Student: The target is an IS110 family transposase from a Saprospiraceae bacterium: MGAEQNLKEWKPLGNFFYDLRILTRQHEVLQKNITSEKNRLHAAETAARQVKIELTQIKQLITFLKKQLAIIEVEIHKMIETNPTYKDKFARVCKLHGIATLSAATIIAETGGFELFENYKQVVSYAGYDVVENQSGKTSRQN

The starting minibinder is: NDDDDEDDEEADRRLLRRVQRLVRAGRSGRMSPNEAFVRSLMLFADAIRRGQPRAKRLAYQFANQ

Predicted complex (target, then binder):
């Protein structure tokens, strides 16, 4: 019985971040596939002999992958813009850090939260801090 | 099993070295501090996406310093 599900019980932050991670990873897969097919096309076009059906099929696949990429980009933007809990947090991150929505979405989905963006001044302005200096074992490289 | 741990530690060391270069670029003025920070977070996100097991913890250690 799901009587309360129609009361705008928006799925909690777990579902949002889970879905966002899936979409941003799908975006990366499509980008990698497009790059791979473009490399195949270049190799086929510069080969000693070109075979027309091969070139045609590679070009058609690239066109299809680009259409799917555009769909995923729209879905990511829509998912963020329609989420009342996170819409303004995303907008603030993008504005303060001068980064695209997709970049912010990728970082937040993989790392699990917005808190990482709150400490940027501490990391860069903090004198003497060096993440590499905390290694164990062998000596760190000197610059 | 021991080889897997050493590979993970090497991957962590490589990741942190790349982050260190970005931090130094931001501090030296070769790159804006904000750009250096965002690119560092992208490196951690890429490592998490590839399944590097401690990368998420390293991202939080980086940001909470």
């Amino acid at each position: 019985m799901g009587a309360e599900q129609n009361l705008k019980e928006w799925k909690p932050l777990g579902n949002f971040f889970y879905d966002l991670r899936i979409l941003t990873r799908q975006h990366e897969v499509l980008q990698k596939n497009i790059t791979s097919e473009k490399n195949r096309l270049h190799a086929a076009e510069t080969a000693a002999r070109q075979v027309k059906i091969e070139l045609t099929q590679i070009k058609q696949l690239i066109t299809f992958l680009k259409k799917q990429l555009a769909i995923i980009e729209v879905e990511i933007h829509k998912m963020i813009e329609t989420n009342p809990t996170y819409k303004d947090k995303f907008a603030r991150v993008c504005k303060l850090h001068g980064i695209a929505t997709l970049s912010a979405a990728t970082i937040i989905a993989e790392t699990g939260g917005f808190e990482l963006f709150e400490n940027y001044k501490q990391v860069v302005s903090y004198a003497g801090y060096d993440v590499v200096e905390n290694q164990s074992g062998k000596t760190s490289r000197q610059n | 099993n021991d080889d897997d741990d050493e590979d993970d530690e090497e991957a962590d060391r490589r990741l942190l070295r790349r982050v260190q270069r970005l931090v130094r670029a931001g501090r030296s003025g070769r790159m804006s501090p904000n750009e250096a920070f965002v690119r560092s977070l992208m490196l951690f996100a890429d490592a998490i996406r590839r399944g590097q097991p401690r990368a998420k913890r390293l991202a939080y250690q980086f940001a909470n310093q």

Tutor: Every structure here, and every gain, loss or tie, is computed rather than measured.

Student: What do L16W and L41R do to the binder?

Tutor: Predicted affinity is lower. Binder L41 packs against target I107, L116 and F117. Arginine hydrogen-bonds to the L116 backbone but loses F117, and its charge probably suits this greasy patch poorly. Position 16 also loses its faint contact, and the binder shifts.

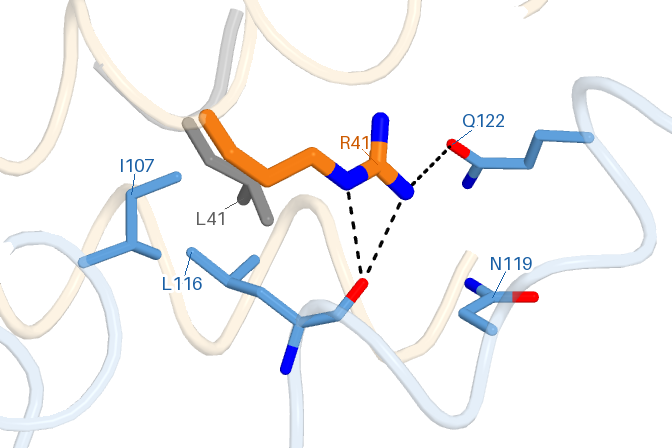
L41R near target I107, L116, N119 and Q122, with the old side chain gray, the new one orange and target residues blue. Throughout, dashed lines are the polar contacts of just the one model drawn; the text follows the consensus of the predictions, so the two can differ.

Student: What about R24K with L41F?

Tutor: This candidate comes out far behind in the prediction, with no reliable placement on the target. Binder R24 only grazes target D130, so I suspect the ring fits badly where L41 sits, though neither change is isolated.

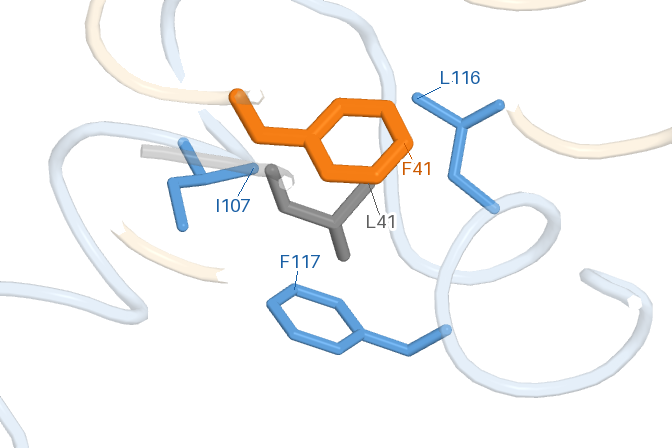
L41F beside target I107, L116 and F117.

Student: And A45M with R49Y?

Tutor: Predicted affinity is much lower, and the binding arrangement is uncertain. On binder helix 2, A45 rests against target E110, while R49 forms salt bridges with target E28 and E110. Tyrosine lacks that positive charge, and methionine may crowd alanine's space.

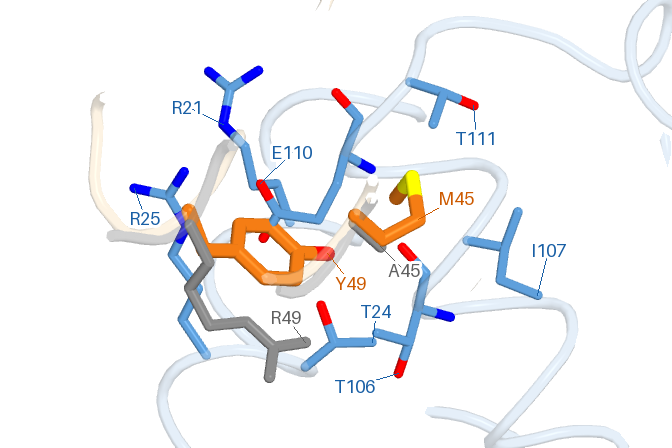
R49Y and A45M overlaid on the earlier pose, near target R25, I107 and E110.

Student: How do M42I and Y60L fare?

Tutor: They fall far behind in the prediction, without a dependable pose. Binder M42 lies against target T106 and I107, and Y60 touches target L116 and hydrogen-bonds to the T111 backbone. Both replacements are shorter and may not reach their partners.

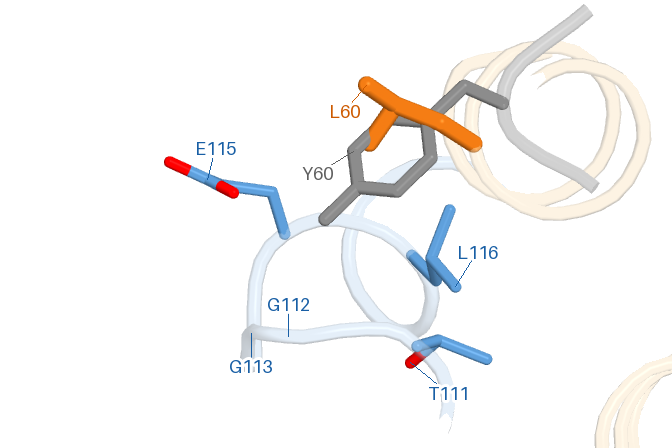
Y60L overlaid on the earlier pose, near target T111, E115 and L116.

Student: What happens with R13H and Y60R?

Tutor: Predicted affinity is far lower, and no convincing complex emerges. Binder R13 only brushes target S136, whereas Y60 engages target T111 and L116. Without trustworthy new contacts, I cannot assign the loss to either change.

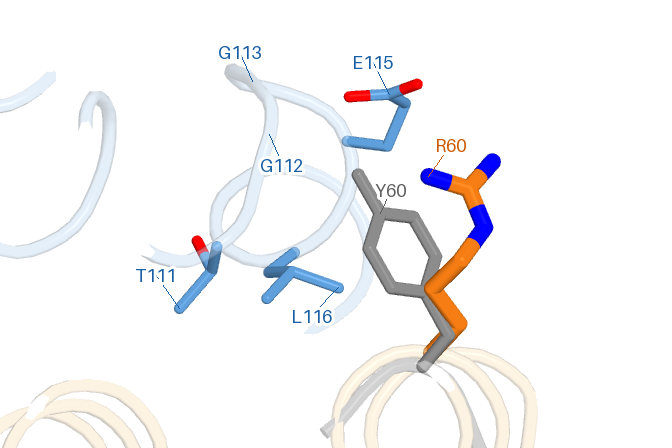
Y60R beside target T111, E115 and L116.

Student: And Q20L with R27L, on helix 1?

Tutor: The prediction puts them far behind and leaves the pose unresolved. Binder Q20 hydrogen-bonds to target D130, and R27 skims target V124, Y126 and A127. The leucines remove a hydrogen-bonding group and a positive charge, both plausibly useful near an aspartate.

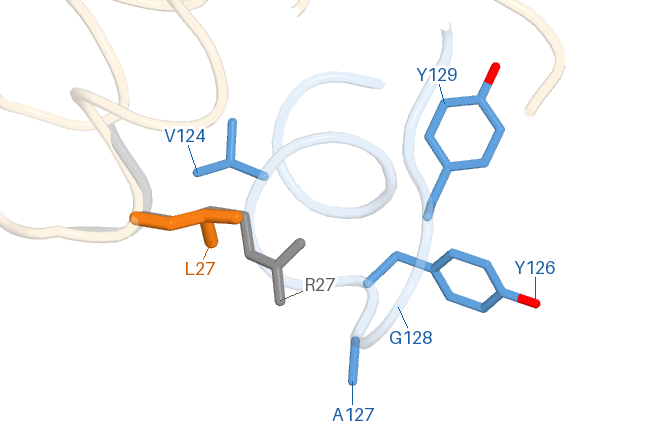
R27L overlaid on the earlier pose, near target V124, Y126 and A127.

Student: What does R24K do alongside R49L?

Tutor: Predicted affinity is much lower, with no reliable pose. Lysine preserves the charge at binder position 24, but leucine cannot form R49's salt bridges to target E28 and E110. That seems the likelier cause, although R24K appears in two poor candidates.

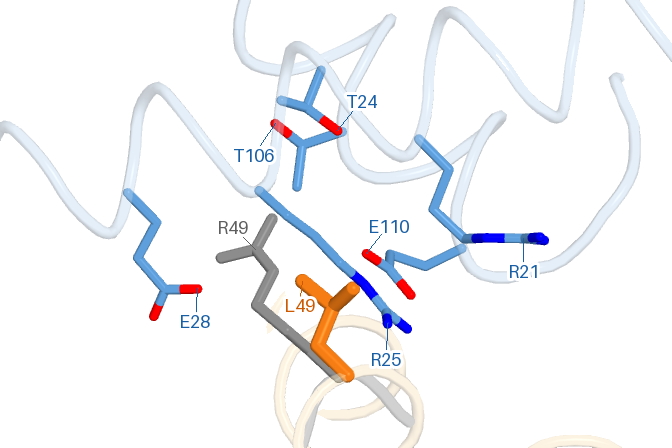
R49L overlaid on the earlier pose, near target R25, E28 and E110.

Student: How about N34D and A63L?

Tutor: They come out far behind in the prediction, so the starting design remains the current lead. Binder N34 hydrogen-bonds to both the side chain and backbone of target H97, and A63 sits against target L116. The new pose is uncertain, but aspartate lacks the amide's hydrogen-bond donor, and leucine may be too bulky.

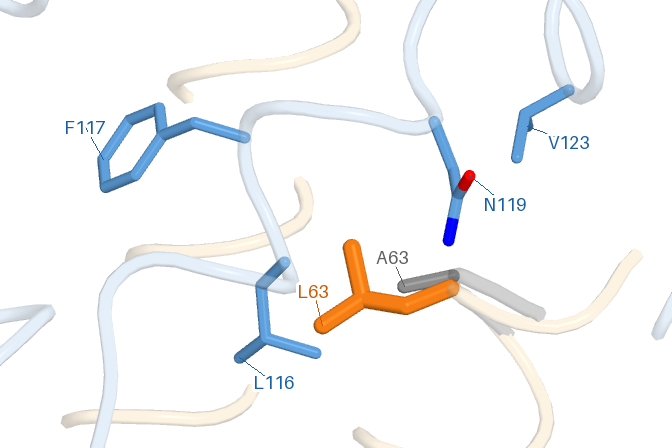
A63L overlaid on the earlier pose, near target L116, F117, N119 and V123.

Student: What about F37Y with K56L?

Tutor: Predicted affinity is higher, and both changes enter the current lead. Binder F37 contacts target H97, F117, Y120 and V123. In a shifted pose, tyrosine lies against target Y120 and Q122 and hydrogen-bonds to the L116 backbone. On helix 3, L56 settles against target T111, which lysine hardly reaches. Either could contribute.

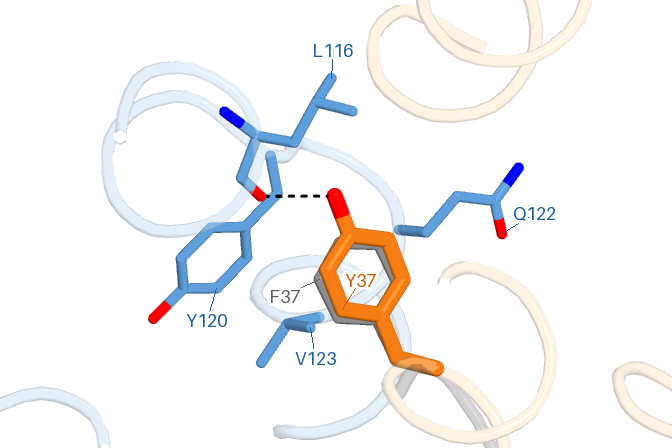
F37Y near target L116, Y120 and Q122, with the old binder overlaid on the new pose.

Student: From there, what do M42E and A59V do?

Tutor: Predicted affinity is far lower. Binder M42 covers target S103, T106 and I107, whereas glutamate moves to target I99 and the A100 backbone. V59 gains packing against target L116, but the binder shifts and its N34 loses contacts with target H97. Putting a charge in methionine's place may drive that rearrangement.

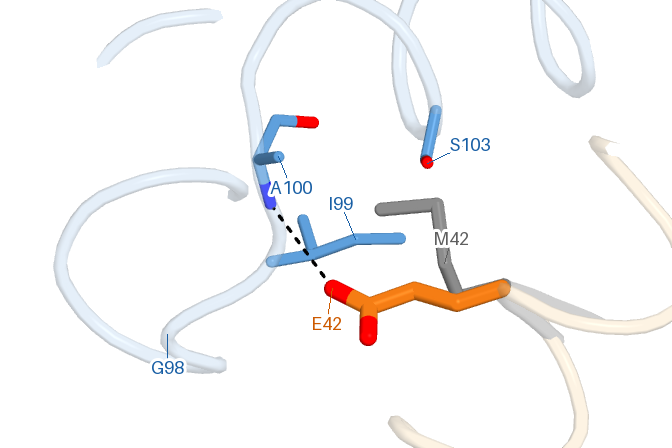
M42E near target I99, A100 and S103, with the old binder overlaid on the new pose.

Student: And V23L with Y37L?

Tutor: That pair comes out behind in the prediction. Binder position 23 loses its packing against target Y126. Leucine at 37 retains target Y120 but gives up Q122 and the bond to the L116 backbone. Either loss could matter.

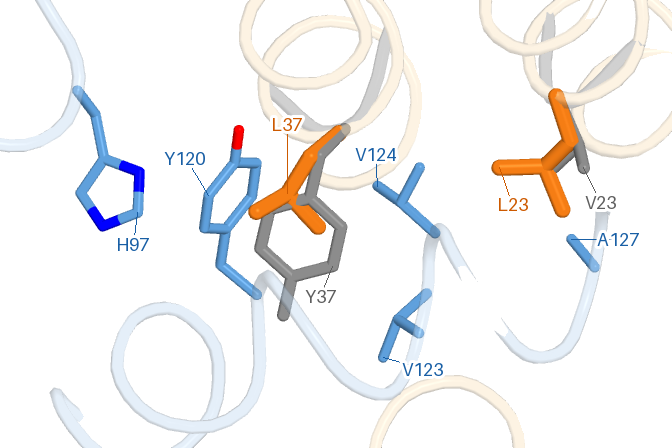
Y37L and V23L near target Y120, V123 and A127, with the old binder overlaid on the new pose.

Student: How do L41I and R49N compare with the current lead?

Tutor: Their predicted affinity is much lower, and the binder cannot be placed confidently. Isoleucine branches closer to the backbone than leucine, which may spoil the fit against target I107, L116 and F117. Asparagine is short and neutral, so it cannot replace arginine's salt bridges.

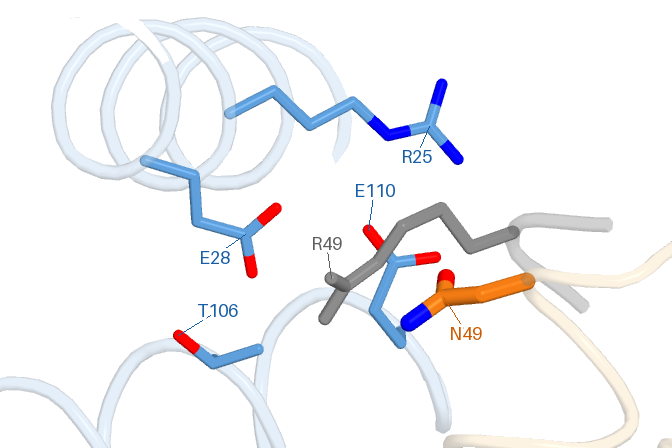
R49N beside target R25, E28, T106 and E110.

Student: What about Y37F with L56I?

Tutor: Predicted affinity is lower. Isoleucine still contacts target T111, but phenylalanine returns to target H97 and F117, losing the bond to the L116 backbone. This suggests the tyrosine hydroxyl is useful, without isolating it.

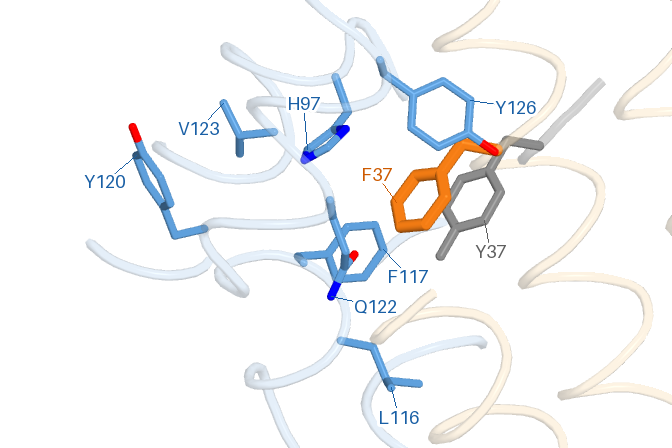
Y37F among target H97, L116, F117, Y120 and Q122.

Student: And Y37F with M42A?

Tutor: This candidate lands far behind in the prediction. The ring at 37 still packs but loses its hydrogen bond, while alanine leaves target S103 and T106 and scarcely reaches I107. Since the previous candidate also carries Y37F and suffers less, methionine's long side chain probably matters.

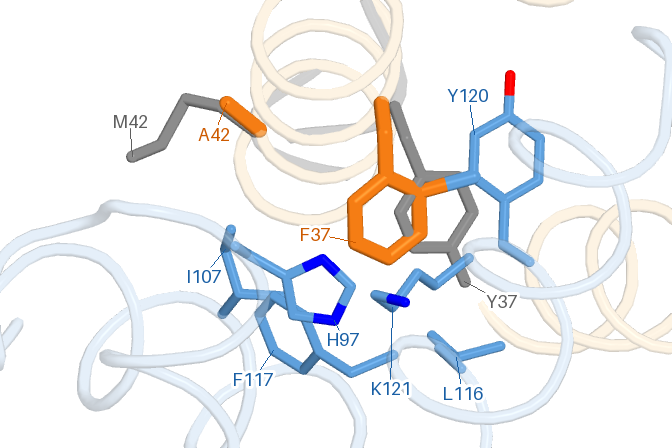
Y37F and M42A near target H97, I107, L116 and F117, with the old binder overlaid on the new pose.

Student: What comes of V23T and L41V?

Tutor: Much lower predicted affinity, and no trustworthy pose. Threonine adds polarity where binder V23 meets target Y126, and valine may be too short to fill L41's place against target I107, L116 and F117.

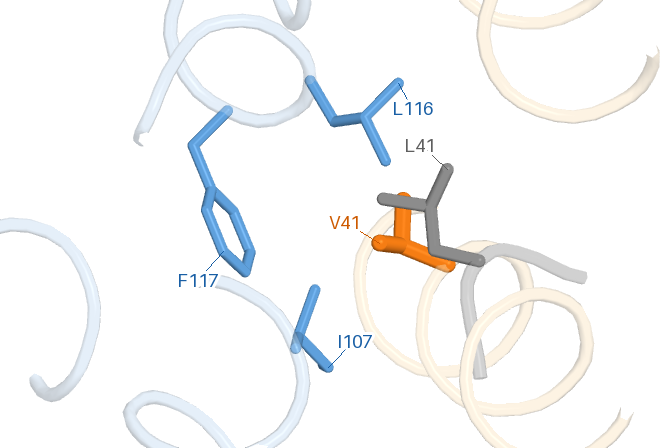
L41V beside target I107, L116 and F117.

Student: How about Y37D with R54L?

Tutor: The prediction ranks it far behind, with the placement in doubt. Binder R54 has no lasting target contact, so suspicion falls on position 37. Aspartate removes the ring lying against target Y120 and Q122, along with the hydroxyl suited to bonding the L116 backbone.

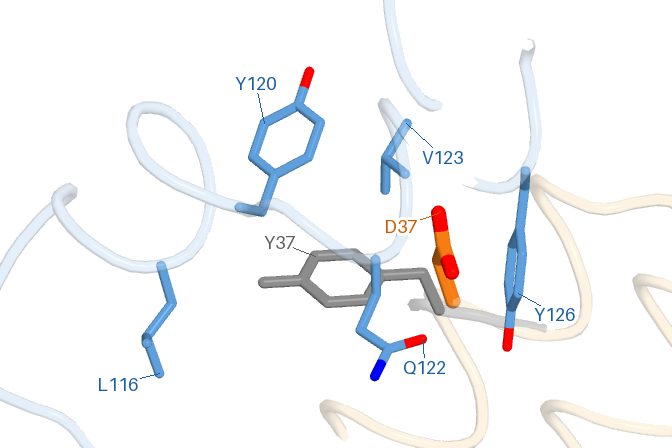
Y37D overlaid on the earlier pose, near target L116, Y120 and Q122.

Student: What do D46L and R57S do?

Tutor: They come out ahead in the prediction and join the current lead. Neither position contacts the target steadily, before or after, so their own contacts don't explain it. The pose shifts, however: binder R50 gains a salt bridge with target E28, and R49 hydrogen-bonds to target T24, despite approaching the like-charged R25. The benefit may be indirect.

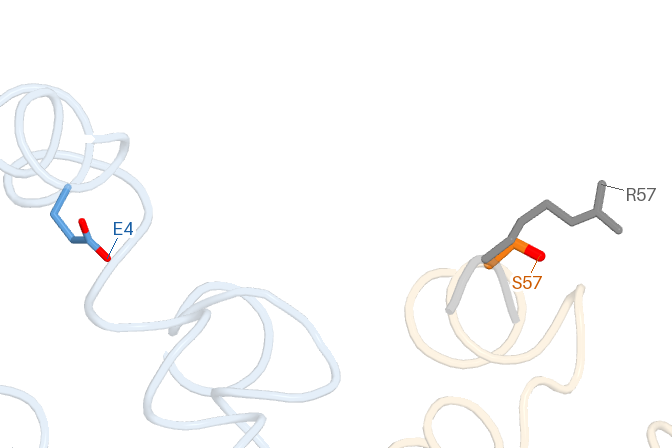
R57S shown with target E4.

Student: And E35Q with Y60R?

Tutor: Predicted affinity is about the same, so neither is kept. Binder position 35 has no steady contact either way. Y60, which now hydrogen-bonds to target E115 and packs against E115 and L116, gives way to a salt bridge with E115, apparently an even trade. The earlier loss with Y60R may therefore reflect R13H or the different surrounding design.

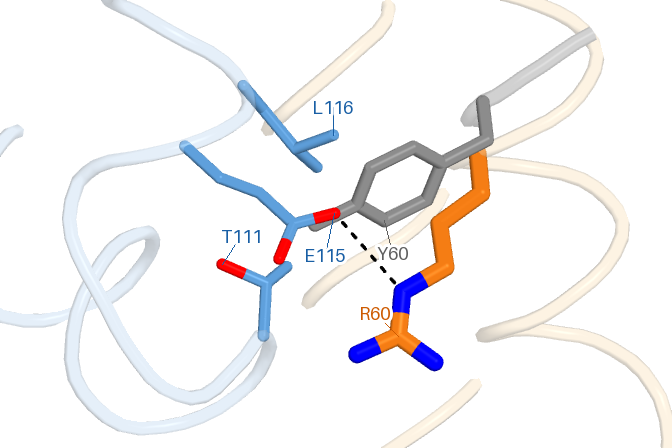
Y60R beside target T111, E115 and L116.

Student: Which design is best overall?

Tutor: The one carrying F37Y, D46L, K56L and R57S, which has a confidently modelled interface and much higher predicted affinity than the start: NDDDDEDDEEADRRLLRRVQRLVRAGRSGRMSPNEAYVRSLMLFALAIRRGQPRALSLAYQFANQ

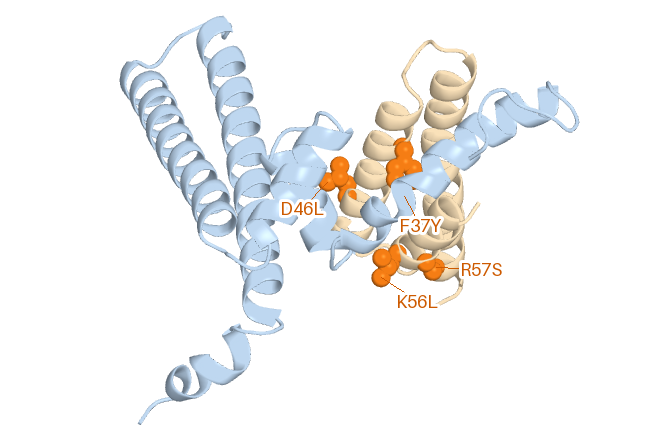
The final complex, with the target pale blue, the binder pale orange and side chains that differ from the start as orange spheres.

Student: So what does this target want from a binder?

Tutor: The predictions favor a hydrophobic middle on binder helix 2: leucine at 41 against target I107, L116 and F117, and methionine at 42 across target S103, T106 and I107. Polar contacts flank it. At one end, asparagine at 34 bonds to target H97, and tyrosine at 37 to the target's L116 backbone. At the other, arginine at 49 pairs with target E28 and E110, and arginine at 50 with E28.

The other helices add support. Binder V23 and R27 meet target Y126 and D130 respectively, leucine at 56 rests on target T111, and position 60 appears to accept tyrosine or arginine opposite target E115.

Because the changes come in pairs, advice on single positions is inference. Still, the predictions argue against charge at 41, acidic residues at 34, 37 or 42, reshaping L41, shortening M42 and removing the positive charge at 49.